How can a nanobody grip a site where charged and hydrophobic side chains sit side by side on β-strands? Burying hydrophobic surface pays, but charges and backbone groups that lose their water need new partners. The target here is the sporulation protein YqfC from Halobacteroidaceae. Every structure is computed, and every verdict on binding is a prediction drawn from a modelled interface rather than a measurement.

Target sequence: MSQDREFIEELKNKFAELFEMPKDTVLDAPRISMVGNMELTLENHRGIIEYTEDQVRIRINSGQVVISGAELIIADLTKQTVNIKGQIIDISFKF

Starting nanobody: QVQLVESGGGLVQAGGSLRLSCAASGFTVRNVAMYWYRQAPGKEREWVAAIEALSDNTEYADSVKGRFTISRDNAKNTVYLQMNSLKPEDTAVYYCYVNKNGEYWGQGTQVTVSA

The two are predicted to dock like this:
Amino acid sequence: MSQDREFIEELKNKFAELFEMPKDTVLDAPRISMVGNMELTLENHRGIIEYTEDQVRIRINSGQVVISGAELIIADLTKQTVNIKGQIIDISFKF
Amino acid sequence: QVQLVESGGGLVQAGGSLRLSCAASGFTVRNVAMYWYRQAPGKEREWVAAIEALSDNTEYADSVKGRFTISRDNAKNTVYLQMNSLKPEDTAVYYCYVNKNGEYWGQGTQVTVSA
């Protein structure tokens, strides 16, 4: 969906309250873990939007995670988890 | 230069089937999420179906679920919308869409379903 503007505003309002959210709501949140700048795992994704060697865009329930770098590959992809390897330079969020 | 060209629309009787095609150029359809939208006369453009990058995971609007199928042929760099059990309410211009550093729309293909 390209309804990003309204979605982003809703997330800004809820971001300040994230630490007080119920435990089950937190369990649906995207979770990122990294090994240095060479490997990134994102749990609880909602699908891959775009994949190139320079950029991987991933849908999450709150918007998108944009991973930028060089020689990026998706090393593993399941319904809930994506594993990205390469030279990761930037991680940004589009709410 | 991203371009999307839809084809396959036409006139069909209720209960019939059509397959729409969206030929893409300037990018690889496997690597980006692709979408179908439609716009009926006098109505807002509405989302119909989506297919994820890299996988065959799909999503559908409730009004078409079970009747429409989005798919892609990576060798032809083309996305399809198979429309079965068509209803007069499906009459619309159908658009292919991608967001790849900006929004790109095809010119659309008319589907008309007669009672």
């Amino acid at each position: 969906m390209s309804q990003d503007r309204e979605f982003i505003e809703e997330l800004k309002n809820k971001f300040a309250e994230l630490f007080e959210m119920p435990k089950d709501t937190v369990l649906d949140a995207p979770r990122i873990s990294m090994v240095g700048n060479m490997e990134l795992t994102l749990e609880n994704h909602r699908g891959i939007i775009e994949y190139t060697e320079d950029q991987v865009r991933i849908r999450i329930n709150s918007g998108q995670v944009v991973i930028s770098g060089a020689e990026l590959i998706i090393a593993d992809l399941t319904k809930q988890t994506v594993n990205i390897k390469g030279q990761i330079i930037d991680i940004s969020f589009k709410f | 230069q991203v371009q999307l060209v839809e084809s396959g629309g036409g006139l069909v009787q209720a209960g019939g089937s059509l397959r729409l095609s969206c030929a893409a150029s300037g990018f690889t359809v496997r690597n980006v999420a692709m979408y179908w939208y439609r716009q009926a006369p006098g109505k807002e453009r509405e989302w119909v179906a989506a297919i994820e990058a890299l996988s065959d995971n799909t999503e559908y609007a409730d009004s078409v679920k079970g009747r429409f199928t989005i798919s892609r042929d990576n060798a032809k760099n083309t996305v399809y919308l198979q429309m079965n059990s068509l209803k007069p309410e499906d009459t619309a211009v159908y658009y292919c869409y991608v967001n790849k550093n900006g929004e790109y729309w095809g010119q659309g293909t008319q589907v008309t379903v007669s009672a």

Numbering runs sequentially along each chain. Each variant is built on the best design so far, called the reference, and compared with it. The starting design has no reliable bound pose.

Q: Does Leu54Gln, in CDR2, weaken or strengthen predicted binding?

A: It weakens it. A hydrophobic side chain becomes polar, but neither design docks convincingly, so contacts cannot explain the decline.

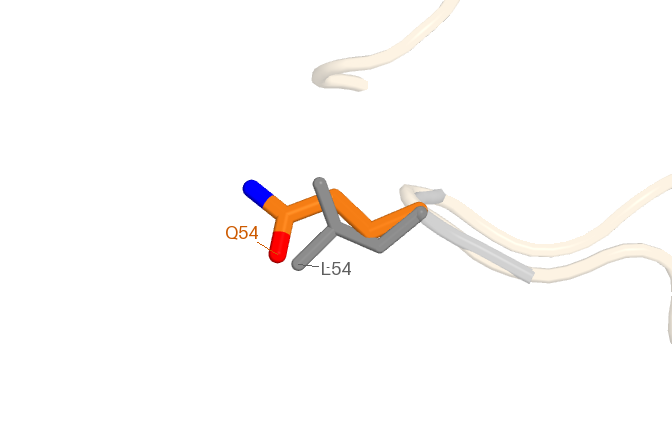
Leu54Gln, with no target residue near enough to draw; close-ups show old side chains in gray, new ones in orange and target residues in blue. These views use one predicted model apiece and draw its polar contacts as dashes; the text goes by what most predictions agree on, which may be fewer bonds.

Q: Is combining Asn31Asp in CDR1 with Asn99Arg and Glu103Gln in CDR3 neutral for binding?

A: No, it is predicted to be detrimental. There is still no dependable pose, and the three changes of charge cannot be judged separately.

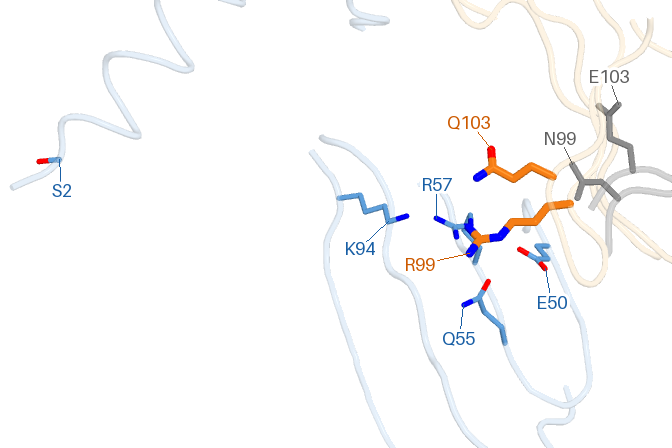
Asn99Arg and Glu103Gln, with target residues including Glu50, Arg57 and Lys94.

Q: Where does the Asn99Glu variant stand relative to the reference?

A: Ahead in predicted binding, so it becomes the reference. A credible pose appears, in which Glu99 forms a salt bridge and a backbone hydrogen bond with target Arg57. Pairing opposite charges probably helps anchor CDR3.

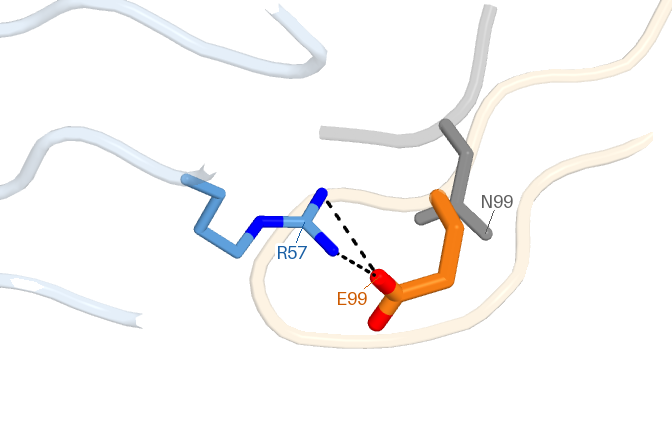
Asn99Glu, with target Arg57.

Q: Does binding get worse or better with Ala33Val, in CDR1?

A: Worse, the model predicts. Like alanine, valine lies against target Ile49 and shares a backbone-to-backbone hydrogen bond with it. However, the pose shifts: binder Val32 gains contact with target Glu50, while binder Ala53 loses target Ile49. The branched side chain may be too bulky for such close backbone pairing.

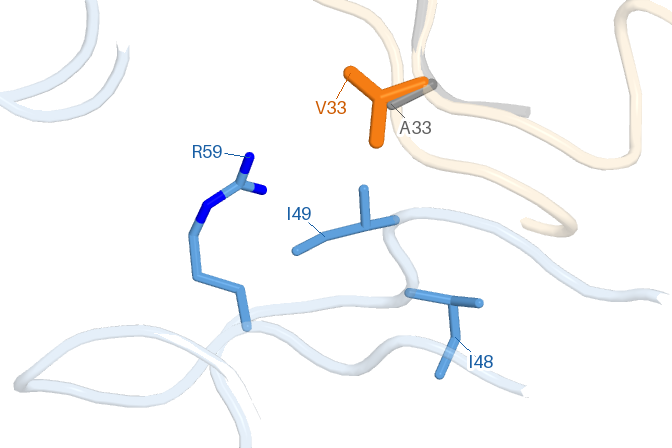
Ala33Val, with target Ile48, Ile49 and Arg59.

Q: Does Ala53His, in CDR2, damage binding?

A: It does; predicted binding suffers badly. Ala53 pairs its backbone with that of target Ile48 and nestles against Ile48 and Ile49. With histidine, no trustworthy pose remains, suggesting that a large polar ring fits poorly against these isoleucines.

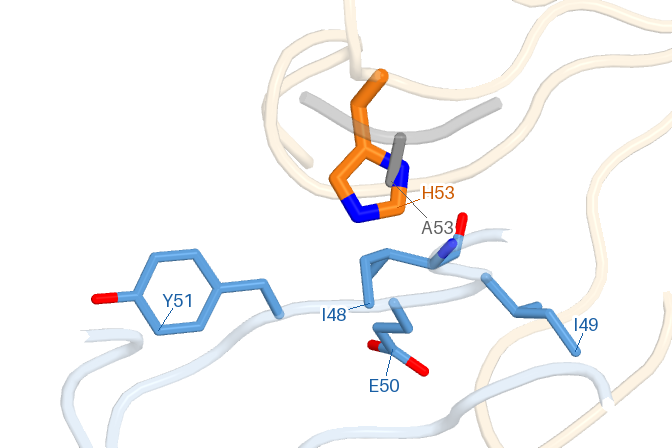
Ala53His laid onto the earlier pose, with target Ile48, Ile49, Glu50 and Tyr51.

Q: How should the Val32Tyr variant, changed in CDR1, rank against the reference?

A: Far above it in predicted binding, and it is carried forward. Valine only grazes target Ile49 and Glu50, whereas tyrosine rests against Glu50 and hydrogen-bonds to it. Its longer reach and polar tip seem to outweigh the loss of a salt bridge between binder Lys100 and that same glutamate.

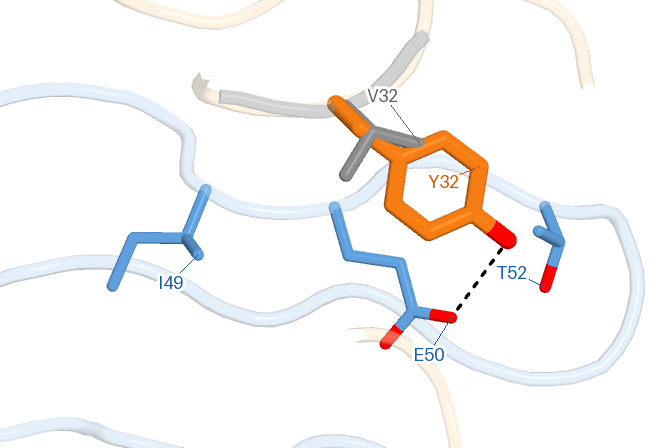
Val32Tyr, with target Ile49, Glu50 and Thr52.

Q: Does Ala33Asn strengthen or weaken binding?

A: It weakens predicted binding greatly. Alanine's packing and backbone bond with target Ile49 give way to no reliable pose at all. Since hydrophobic valine also fares worse here, size is probably part of the problem, and a polar amide beside isoleucine may add to it.

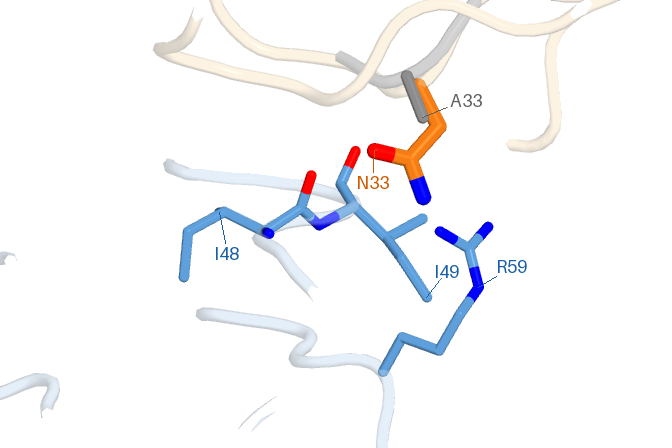
Ala33Asn laid onto the earlier pose, with target Ile48, Ile49 and Arg59.

Q: Are Asn31Ser, Ala33Asp and Glu99Phe together a neutral change?

A: No, they are predicted to be highly detrimental. In the reference, Asn31 and Ala33 pair with the backbone of target Tyr51 and Ile49, and Glu99 forms salt bridges with target Arg57 and Lys94. The variant has no convincing pose. Crowding position 33 and removing the acid at 99 are both plausible causes, but no replacement is isolated.

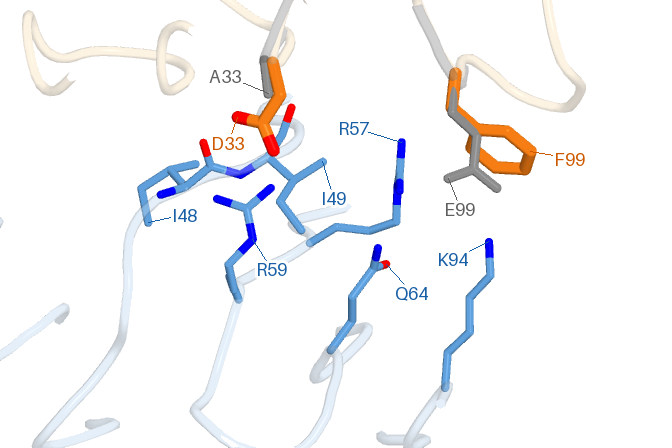
Glu99Phe and Ala33Asp laid onto the earlier pose, with target residues including Ile49, Arg57 and Lys94.

Q: Where does a variant with Tyr35Asp in CDR1, plus Glu52Tyr and Asp56Ser in CDR2, stand?

A: Far ahead in predicted binding, and all three replacements are kept. Glu52 touches only target Gly47, while Tyr52 spreads across target Arg46, Gly47 and Arg59; aromatic rings pack well against arginine. Binder Asn57 gains a hydrogen bond to the backbone of Arg46, and binder Glu59 gains a salt bridge with its side chain.

In exchange, position 35 gives up its hydrogen bond to target Arg59, binder Ala53 loses target Ile49, and binder Leu54 loses target Ile48. Neither Asp35, Ser56 nor the former Asp56 makes lasting target contact. The gain can be credited only to the set.

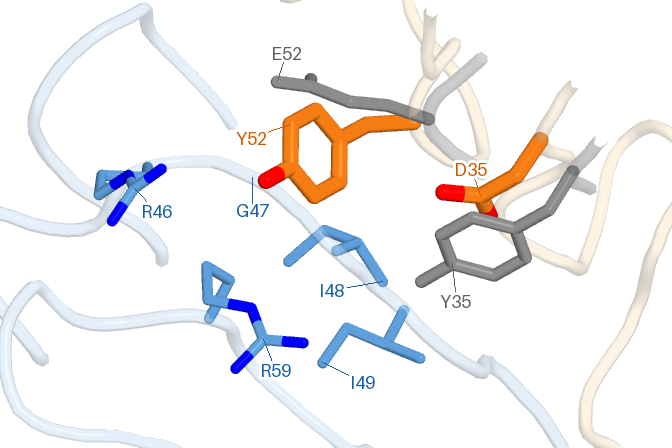
Glu52Tyr and Tyr35Asp, with target residues including Arg46, Gly47 and Arg59.

Q: Is binding better or worse with Tyr52Arg?

A: Worse, by prediction. The new arginine hydrogen-bonds to the backbone of target Arg46 and touches Gly47 and Ile49, but tyrosine's packing on both target arginines disappears, as does binder Asn57's hydrogen bond. It also brings a positive charge near target Arg59, where repulsion likely adds to the cost.

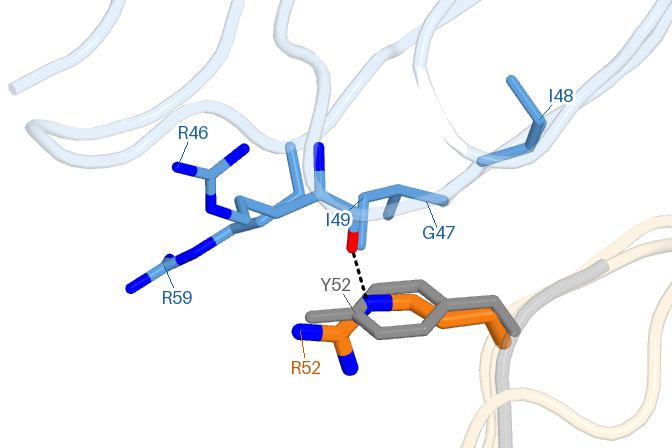
Tyr52Arg, with target residues including Arg46, Gly47, Ile49 and Arg59.

Q: Do Tyr52Asp, Ala53Val and Glu59Arg, all in CDR2, damage binding?

A: They do; predicted binding falls sharply. Asp52 reaches only target Gly47. The binder's new Arg59 trades the salt bridge with target Arg46 for a like charge near target Arg59, and binder Asn57 loses its bond.

Val53 keeps the backbone pairing with target Ile48 and widens its contact to Ile49, Glu50 and Tyr51. Binder Asn31 and Glu99 also gain hydrogen bonds, to the target's Tyr51 backbone and Gln64 respectively. The losses around the arginines apparently dominate, though the replacements cannot be separated.

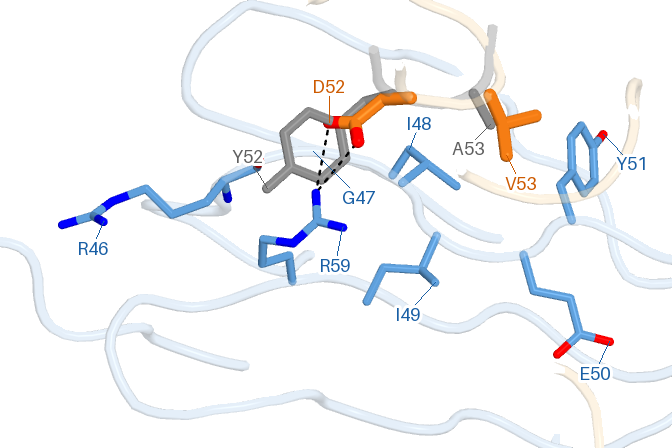
Tyr52Asp and Ala53Val, with the target stretch from Arg46 to Tyr51 and Arg59.

Q: How should the Gly102Ser variant, changed in CDR3, be ranked?

A: About level with the reference in predicted binding, so it is not adopted. Neither residue touches the target consistently. Binder Asn57's bond to target Arg46 vanishes here too, which suggests that its loss alone costs little.

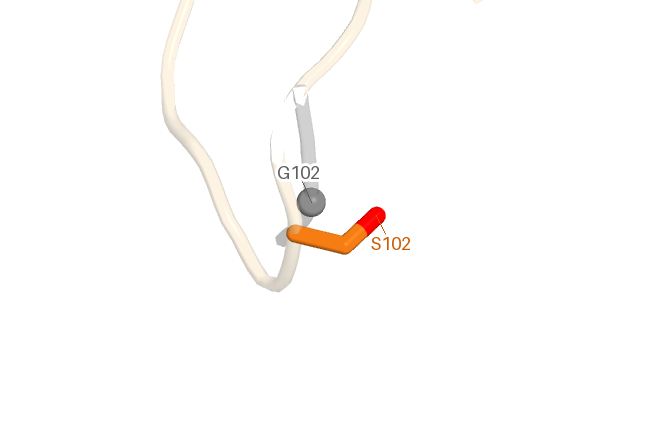
Gly102Ser, with no target residue near enough to draw.

Q: Do Tyr32Phe, Glu59Ser and Glu99Ala together weaken or strengthen binding?

A: They weaken it in the model. Phe32 lies against target Glu50 and Thr52 but has no hydroxyl to bond with the glutamate. Ser59 loses the salt bridge to target Arg46, and binder Tyr52 slips off that arginine too. Ala99 keeps the backbone hydrogen bond to target Arg57 but not the salt bridge. These polar pairings probably matter collectively, although their shares are unknown.

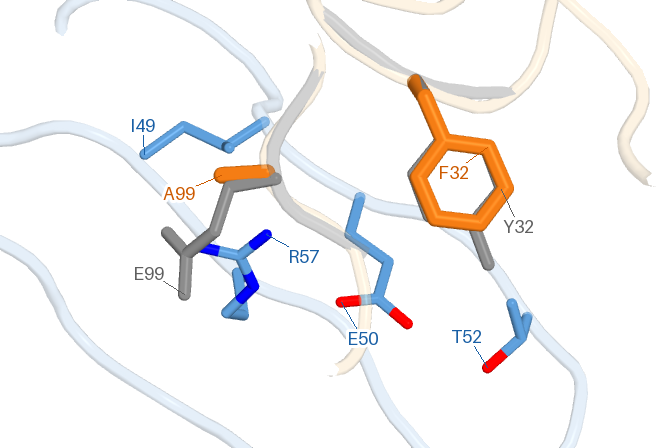
Tyr32Phe and Glu99Ala, with target Ile49, Glu50, Thr52 and Arg57.

Q: Is Tyr52Ile a neutral change?

A: No, it is strongly detrimental to predicted binding. Isoleucine touches target Gly47 and Ile48 but covers neither arginine. Binder Glu59 switches its salt bridge from target Arg46 to target Arg59, and binder Asn57 loses its bond. New contacts from binder Asn31 to the target's Tyr51 backbone and from binder Leu54 to target Ile48 do not compensate. Hydrophobicity alone seems insufficient at 52, where the broad, flat ring is the likely asset.

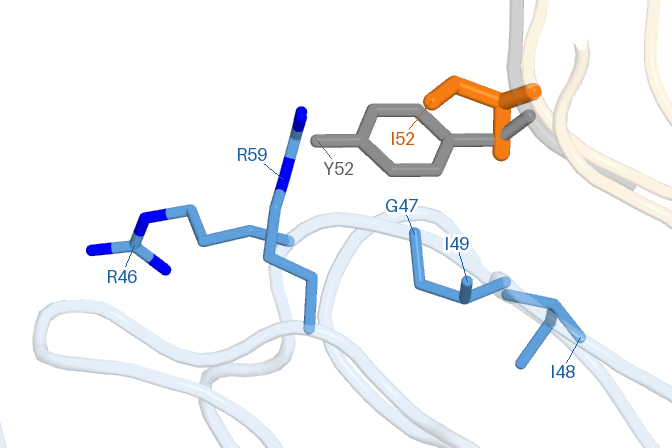
Tyr52Ile, with target residues including Arg46, Gly47, Ile48 and Arg59.

Q: Where does the Tyr32Arg variant stand?

A: Behind the reference in predicted binding. Arginine still lies against target Glu50 and turns the hydrogen bond into a salt bridge, but it also approaches target Arg57. Binder Tyr52 leaves target Arg46 and gains Ile49, while binder Ser56 touches target Ile48 and bonds to its backbone. Uncharged tyrosine may do better because it engages the glutamate without repelling the nearby arginine.

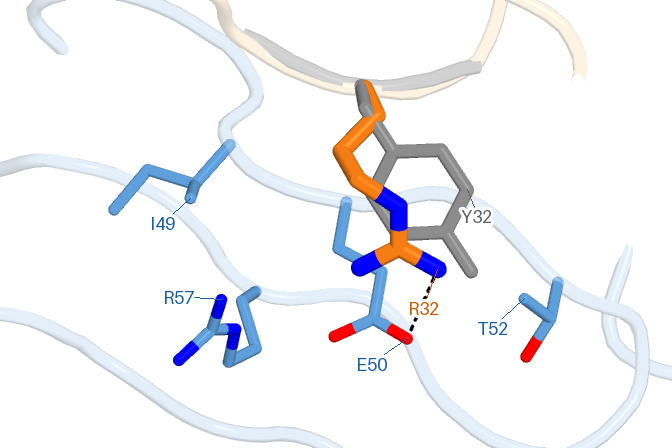
Tyr32Arg, with target Ile49, Glu50, Thr52 and Arg57.

Q: Does binding get worse or better with Leu54Val?

A: Most likely neither; the prediction is about the same, and leucine stays. Both side chains rest on target Tyr51 and Leu77, so this hydrophobic patch appears to tolerate the shorter one.

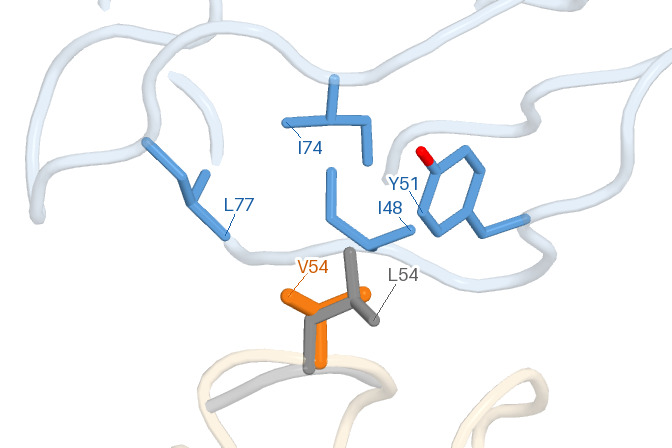
Leu54Val, with target Ile48, Tyr51, Ile74 and Leu77.

The best design overall carries Val32Tyr, Tyr35Asp, Glu52Tyr, Asp56Ser and Asn99Glu. It has a confidently modelled interface and is predicted to bind far better than the start.

Final nanobody: QVQLVESGGGLVQAGGSLRLSCAASGFTVRNYAMDWYRQAPGKEREWVAAIYALSSNTEYADSVKGRFTISRDNAKNTVYLQMNSLKPEDTAVYYCYVEKNGEYWGQGTQVTVSA

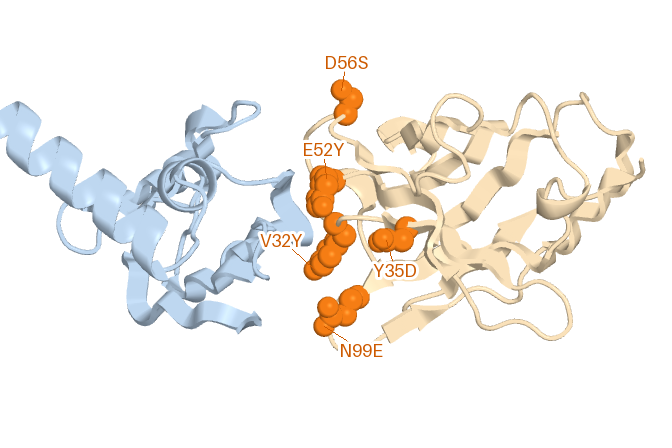
The final complex, with the target pale blue, the binder pale orange and side chains that differ from the start as orange spheres.

For this target, the predictions favor close backbone pairing, with binder positions 31, 33 and 53 bonding to target Tyr51, Ile49 and Ile48 respectively. Alanine is the preferred fit at 33 and 53. Around this core they favor tyrosine at 32 to cover and hydrogen-bond to target Glu50, tyrosine at 52 to lie across target Arg46, Gly47 and Arg59, and leucine or valine at 54 against target Tyr51 and Leu77. Glutamate at 99 pairs with target Arg57, and glutamate at 59 with target Arg46, though the latter is never tested alone.

The same predictions argue against enlarging position 33, putting a bulky polar ring at 53, giving up the aromatic ring at 52, or bringing positive charge near the target's arginines, even when it buys a new salt bridge.